Designing a minibinder against a GldM domain protein

The target was the gliding motility-associated protein GldM N-terminal domain-containing protein.

Target sequence: MKKLFFLFAIIATLTSCQKTKDDLAVDFIKKSLRLMNNAGEEATIVSYGPLVPAQLKFEETEKGMQLKDEIDKINKEVSEDLKFLKQWAGIANIETDLDKVQSKIKLAHQLEDSLQAESLHFTYDTSMVMKPVVIKRNEGGIQITDTAYYFFDKTVTQLKGIKGKKNGTYQYFDFKTTYQRLTAPK

Starting binder sequence: MSERRRALLRAALELFFKAQELAERMSGRDSDSDSDSDSDSDSESDIEELLESAFSKIYNVIFSDDD

Predicted structure:
């Protein structure tokens, strides 16, 4: 019985010597960070999340971020314009300038409706899997702790993209789509 | 993104795609049962190292400050 138990343990370890998808993802992440550290980055892994089916929002894509940034820019302009016009409301006729502001508000609403429509119809490769990793690194003397999301195909043989924090928001970069944008005619 | 950063990102993605394609073709053959040779291991290790180096450059361009 004990020899049979040891034989089953040996067979189980031989079977587990075949790397899981999670092991493959961890191996890639560790190697990628080692190469970054050799280039002078000070990056350490704090923890891993589970390997899960990919989840993406349109707002996290490059196109979604561009649309959101345009909306935010218009809303900021409206706020500044209204503040300026309030200073002059009792002194000058500002009706034409208010009409221009109302046109900007209408445009922002149209862009928000477009963002919502694109979000509802947004599709991505749902066969992808993602591996979260919490990374602590030093940028310019400041310690930064962020989660990076590595996106693989379902067998974890190809890295498809990465999601990380840039300018305070999470952004997904799909490598193929990004390359196509960089090589597309103007 | 600056013109220089766009060019670096484009080049790094090209290298990444080529390295990933080569790595997939080598690992997806009958060589998985014959992968006991150090010379074959060195060749696949070199391609994998290029793949990870290209990724490191992609990551740095995308997520580091533009300044």
């Amino acid at each position: 019985m004990k020899k049979l138990f040891f034989l089953f343990a040996i067979i189980a370890t031989l079977t587990s010597c075949q790397k899981t998808k999670d092991d493959l993802a961890v191996d890639f992440i560790k190697k990628s960070l080692r190469l970054m550290n050799n280039a002078g980055e000070e990056a350490t892994i704090v923890s891993y999340g589970p390997l899960v089916p990919a989840q993406l929002k349109f707002e996290e894509t490059e196109k979604g971020m561009q649309l959101k940034d345009e909306i935010d820019k218009i809303n900021k302009e409206v706020s500044e314009d209204l503040k300026f016009l309030k200073q002059w409301a009792g002194i000058a006729n500002i009706e034409t300038d208010l009409d221009k502001v109302q046109s900007k508000i209408k445009l922002a609403h149209q862009l928000e409706d477009s963002l919502q429509a694109e979000s509802l119809h947004f599709t991505y490769d749902t066969s992808m899997v993602m591996k979260p990793v919490v990374i602590k690194r030093n940028e310019g003397g400041i310690q930064i702790t962020d989660t990076a999301y590595y996106f693989f195909d379902k067998t974890v043989t190809q890295l498809k993209g990465i999601k990380g924090k840039k300018n305070g928001t999470y952004q997904y970069f799909d490598f193929k789509t990004t390359y196509q944008r960089l090589t597309a005619p103007k | 993104m600056s013109e220089r950063r766009r060019a670096l990102l484009r080049a790094a993605l090209e290298l990444f795609f080529k390295a990933q394609e080569l790595a997939e073709r080598m690992s997806g053959r009958d060589s998985d049962s014959d992968s006991d040779s150090d010379s074959d291991s060195d060749s696949e290790s070199d391609i994998e190292e290029l793949l990870e180096s290209a990724f490191s450059k992609i990551y740095n361009v995308i997520f580091s400050d533009d300044d």

Every structure and binding effect here was predicted from computer models of the interface, and none was measured.

We began in the binder's second helix with I62L. The isoleucine rested against target F173, and its backbone hydrogen-bonded to K166. Relative to the starting design, I62L strengthened the predicted association, and it became the running best. Leucine kept both contacts, while binder E52 gained a salt bridge to target R34. Moving the side chain's branch may have suited the helix better, though the local contacts left the gain unexplained.

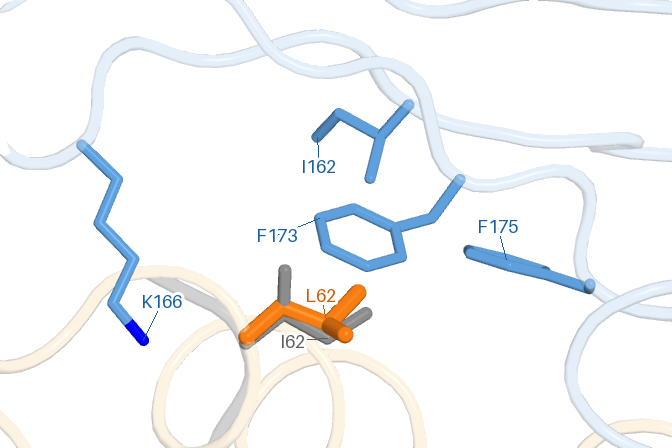
I62L beside target K166 and F173, with the old side chain gray, the new one orange and target residues blue. In every panel, a dashed line is a polar contact in that particular model; only those that persist from model to model count as bonds in the text.

Next came L13W in the first helix, where leucine nestled against target F175, T178 and Y179. For this variant, we expected binding to be far weaker than the running best's. The model could not place the binder reliably, perhaps because tryptophan was too bulky for the space.

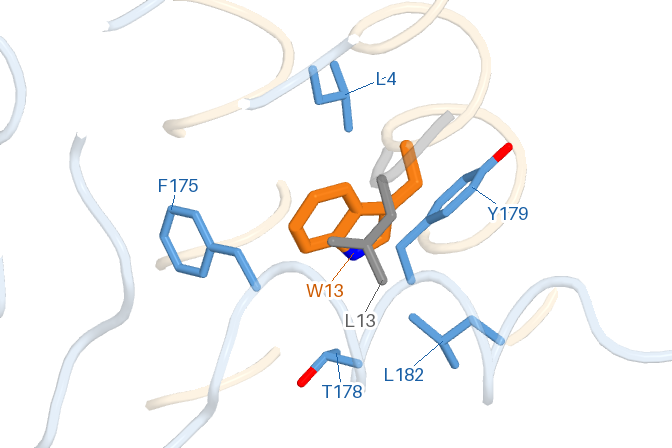
L13W with target F175, T178, Y179 and L182.

S56V replaced a second-helix serine that only grazed target M36. With it introduced, the computed affinity rose, and we carried it forward. Valine settled against target S32 and M36, and binder E52 and F55 gained contact with target F28, although the R34 salt bridge disappeared. A small nonpolar group probably covered the methionine better than a hydroxyl had.

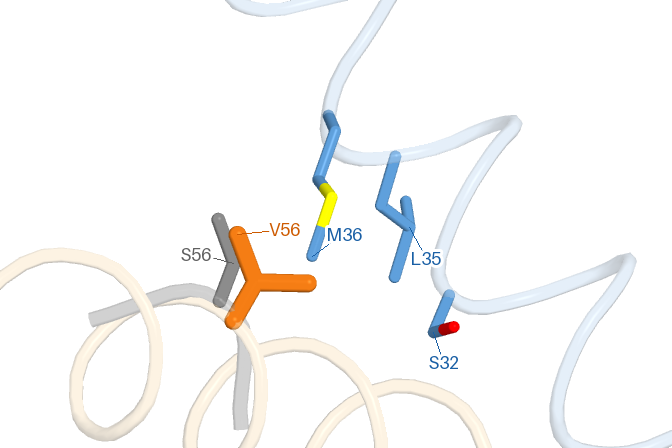
S56V with target S32, L35 and M36.

L9A shortened a first-helix leucine that leaned on target L182. This binder was predicted to be much looser than the running best. Alanine scarcely reached L182, suggesting that even this modest hydrophobic contact mattered.

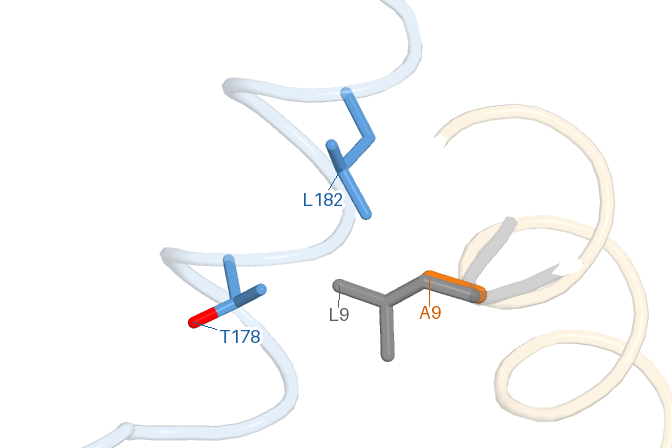
L9A with target T178 and L182.

With L13K, we returned to the leucine facing target F175, T178 and Y179. The substitution appeared highly detrimental to predicted binding. No dependable bound arrangement emerged. Burying a charge beside aromatic rings would be costly, so together with tryptophan, this suggested a site selective for both size and nonpolar character.

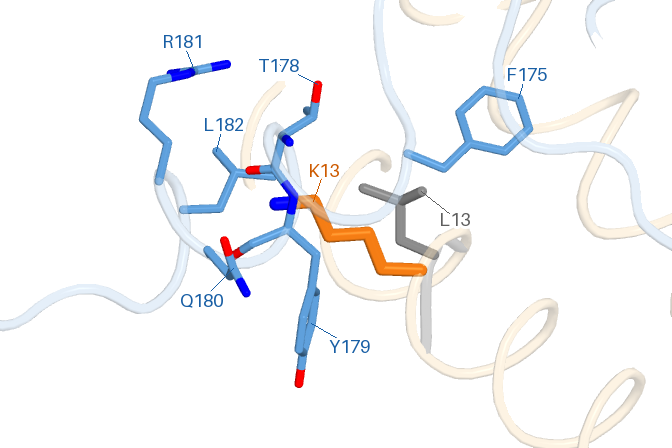
L13K laid onto the earlier design's pose, near target F175, T178 and Y179.

That brought us to Y59L, at a second-helix tyrosine touching target M36 and I162. It hurt modelled binding. Leucine held on to I162 but lost M36, and binder V56 lost target S32, although binder F63 picked up target K166. The ring's reach was probably needed to span M36 and I162.

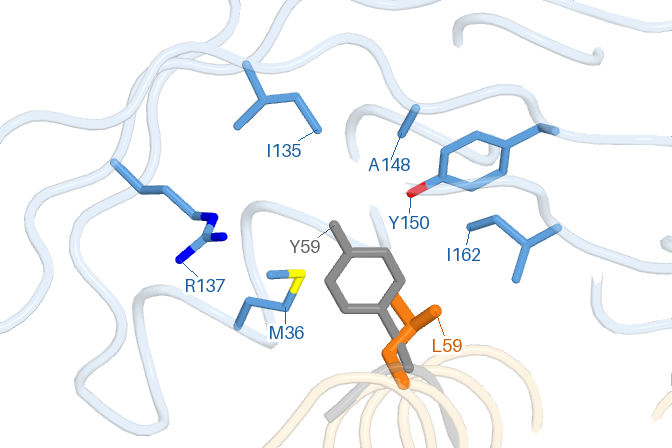
Y59L with target M36, Y150 and I162.

F55W enlarged a second-helix phenylalanine surrounded by target F28, S32, Y150, L159, I162 and F175. Relative to the running best, it greatly weakened the predicted association. The binder's placement became uncertain, plausibly because so enclosed a pocket had no room for another ring.

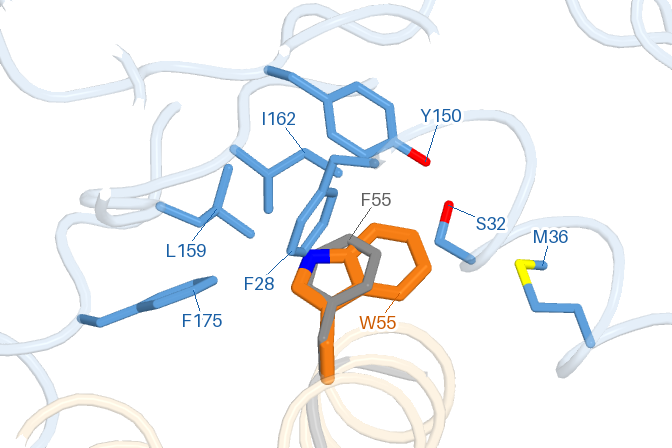
F55W among target F28, Y150, L159, I162 and F175.

Near the end of that helix, F63P replaced a ring lying against target I162, G164 and F173. Here we expected much weaker binding than the running best's. The model found no convincing complex. Proline removed the aromatic surface and lacks the backbone NH that helices use, and either could have been responsible.

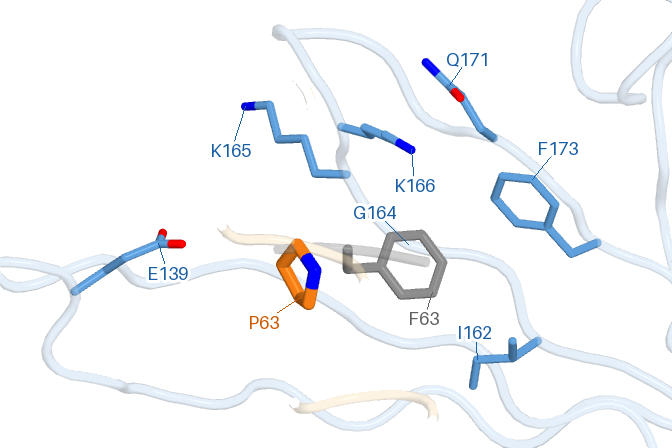
F63P laid onto the earlier design's pose, near target I162, G164 and F173.

F17Y added a hydroxyl to a first-helix ring that contacted target F175 and Y179. With it introduced, the computed affinity fell sharply. Tyrosine kept those contacts and hydrogen-bonded to the backbone of target K176. However, binder E14 lost its hydrogen bond to target Y179, and binder Q20 lost its own to the target's L159 backbone. Accommodating the hydroxyl may have shifted the helix, costing more than the new bond supplied.

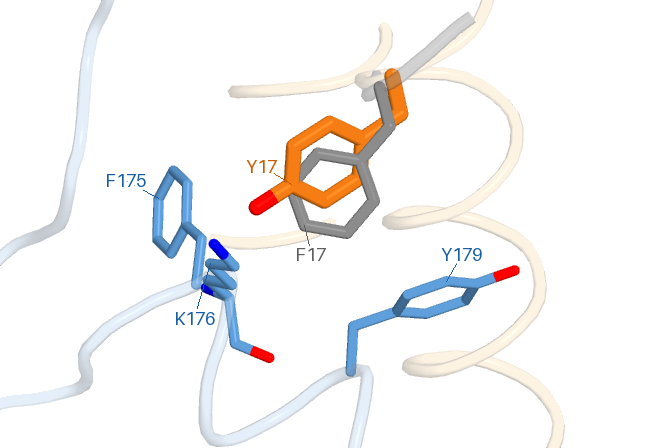
F17Y with target F175, K176 and Y179.

We then saw L13T and Y59V together. The leucine had faced target F175, T178 and Y179, and the tyrosine M36 and I162. The resulting binder was predicted to be far looser than the running best. Its position on the target could not be trusted. Both replacements were smaller and branched close to the backbone, which could have thinned the packing and strained the helices, but we could not divide the blame.

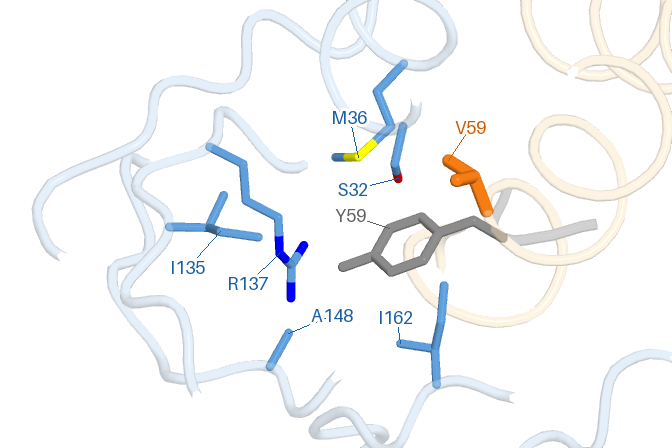
Y59V with target M36 and I162.

E48M and E52D changed two second-helix glutamates. E48 had skimmed target K31, while E52 lay against F28 and K31 and hydrogen-bonded to the S32 backbone. The pair appeared very damaging to predicted binding. Methionine still only brushed K31. Aspartate contacted L35 and made a salt bridge with K31, but lost F28 and the hydrogen bond, and binder V56 traded target S32 for L35. The salt bridge may have been poor compensation, though neither substitution was tested alone.

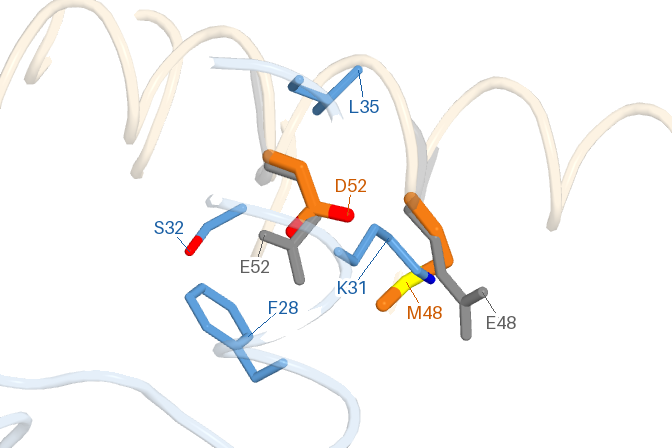
E52D and E48M with target F28, K31, S32 and L35.

Another pairing was E52Y with N60S, again changing the glutamate beside target F28, K31 and S32, plus a second-helix asparagine hydrogen-bonded to target E41. It made little difference to modelled binding, and we kept the running best. Tyrosine spread across target F28, K31, S32 and L35, but serine found no lasting partner and binder V56 lost S32. Gains and losses may have cancelled.

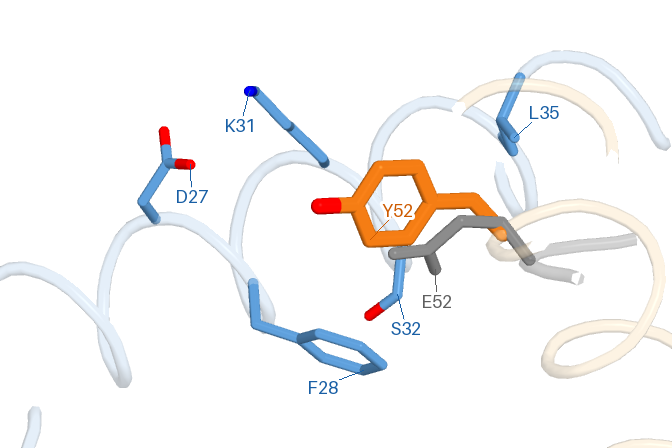
E52Y with target F28, K31, S32 and L35.

E14L and E49K involved both helices. E14 had rested on target Y179 and hydrogen-bonded to it, while E49 had only grazed L35. Relative to the running best, they weakened the predicted association. Leucine still touched Y179 but could not hydrogen-bond, lysine remained marginal, and binder E52 lost target F28. The missing bond was a plausible cause, as was added positive charge near target K31.

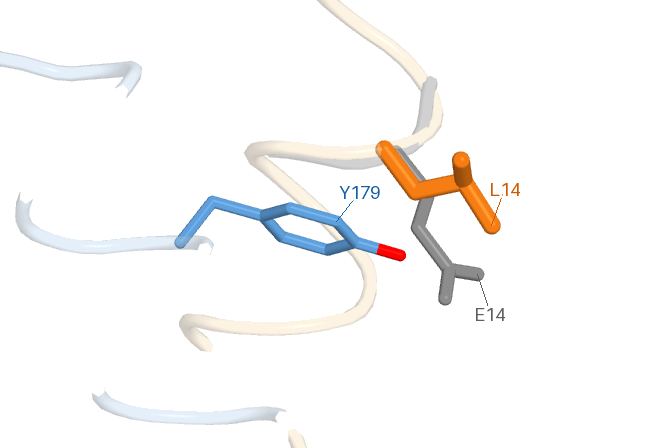
E14L with target Y179.

E49D, on its own, shortened that glutamate at the fringe of target L35. We expected binding about on par with the running best's, and did not carry it forward. Aspartate formed a salt bridge with target K31, but exposed charge pairs often contribute little because water competes for both partners.

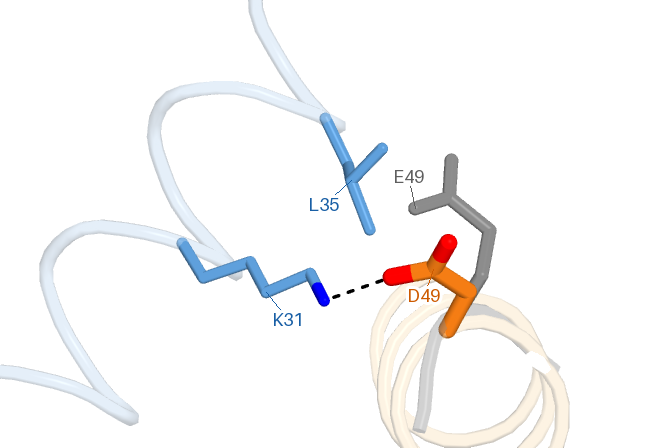
E49D with target K31 and L35.

R10I and E52L replaced a charged residue in each helix. The arginine had touched target Y179 and T183, and the glutamate F28, K31 and the S32 backbone. With both introduced, the computed affinity rose, giving a new running best. Isoleucine sat against target L182 and T183, and leucine against F28, K31 and S32. Binder F17 gained target K176, while binder L13 lost T178. Nonpolar side chains probably cost less to bury here, although neither substitution could take the credit alone.

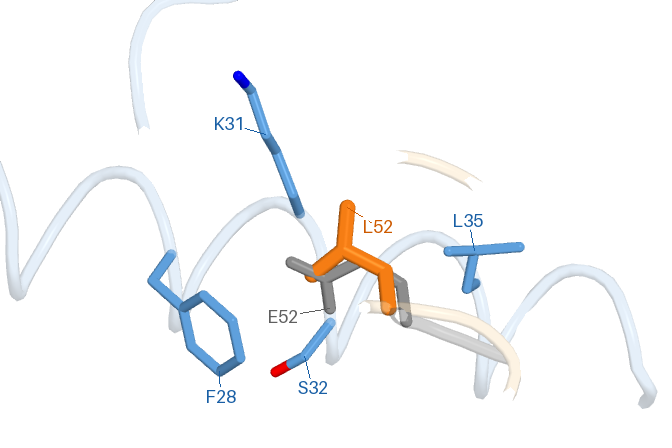
E52L with target F28, K31, S32 and L35.

That variant was the best overall. It carried I62L, S56V, R10I and E52L, had a confidently modelled interface, and was predicted to bind far better than the starting design.

Final binder sequence: MSERRRALLIAALELFFKAQELAERMSGRDSDSDSDSDSDSDSESDIEELLLSAFVKIYNVLFSDDD

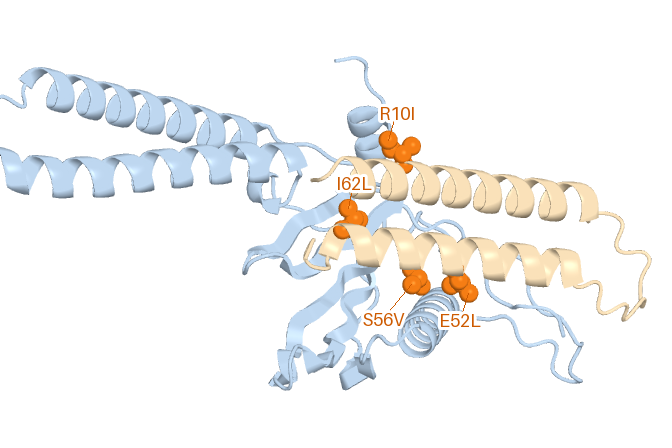
The final complex, with the target pale blue, the binder pale orange and side chains differing from the start as orange spheres.

So what did this target want? The predictions favored closely fitted hydrophobic side chains on both binder helices. In the first, that meant leucine at 9 against target L182, with leucine at 13 and phenylalanine at 17 against target F175 and Y179. In the second, it meant phenylalanine in the pocket at 55, valine at 56 and tyrosine at 59 by target M36, and leucine at 62 and phenylalanine at 63 by target F173. Isoleucine at 10 and leucine at 52 were favored as a pair, and the hydrogen bonds from binder E14 and Q20 seemed worth preserving.

The predictions argued against extra bulk at 13 or 55, charge at 13, shorter side chains at 9 or 59, a hydroxyl at 17 and proline at 63. New salt bridges to target K31 came with no predicted gain, so the models favored completing the nonpolar fit while leaving the existing core undisturbed.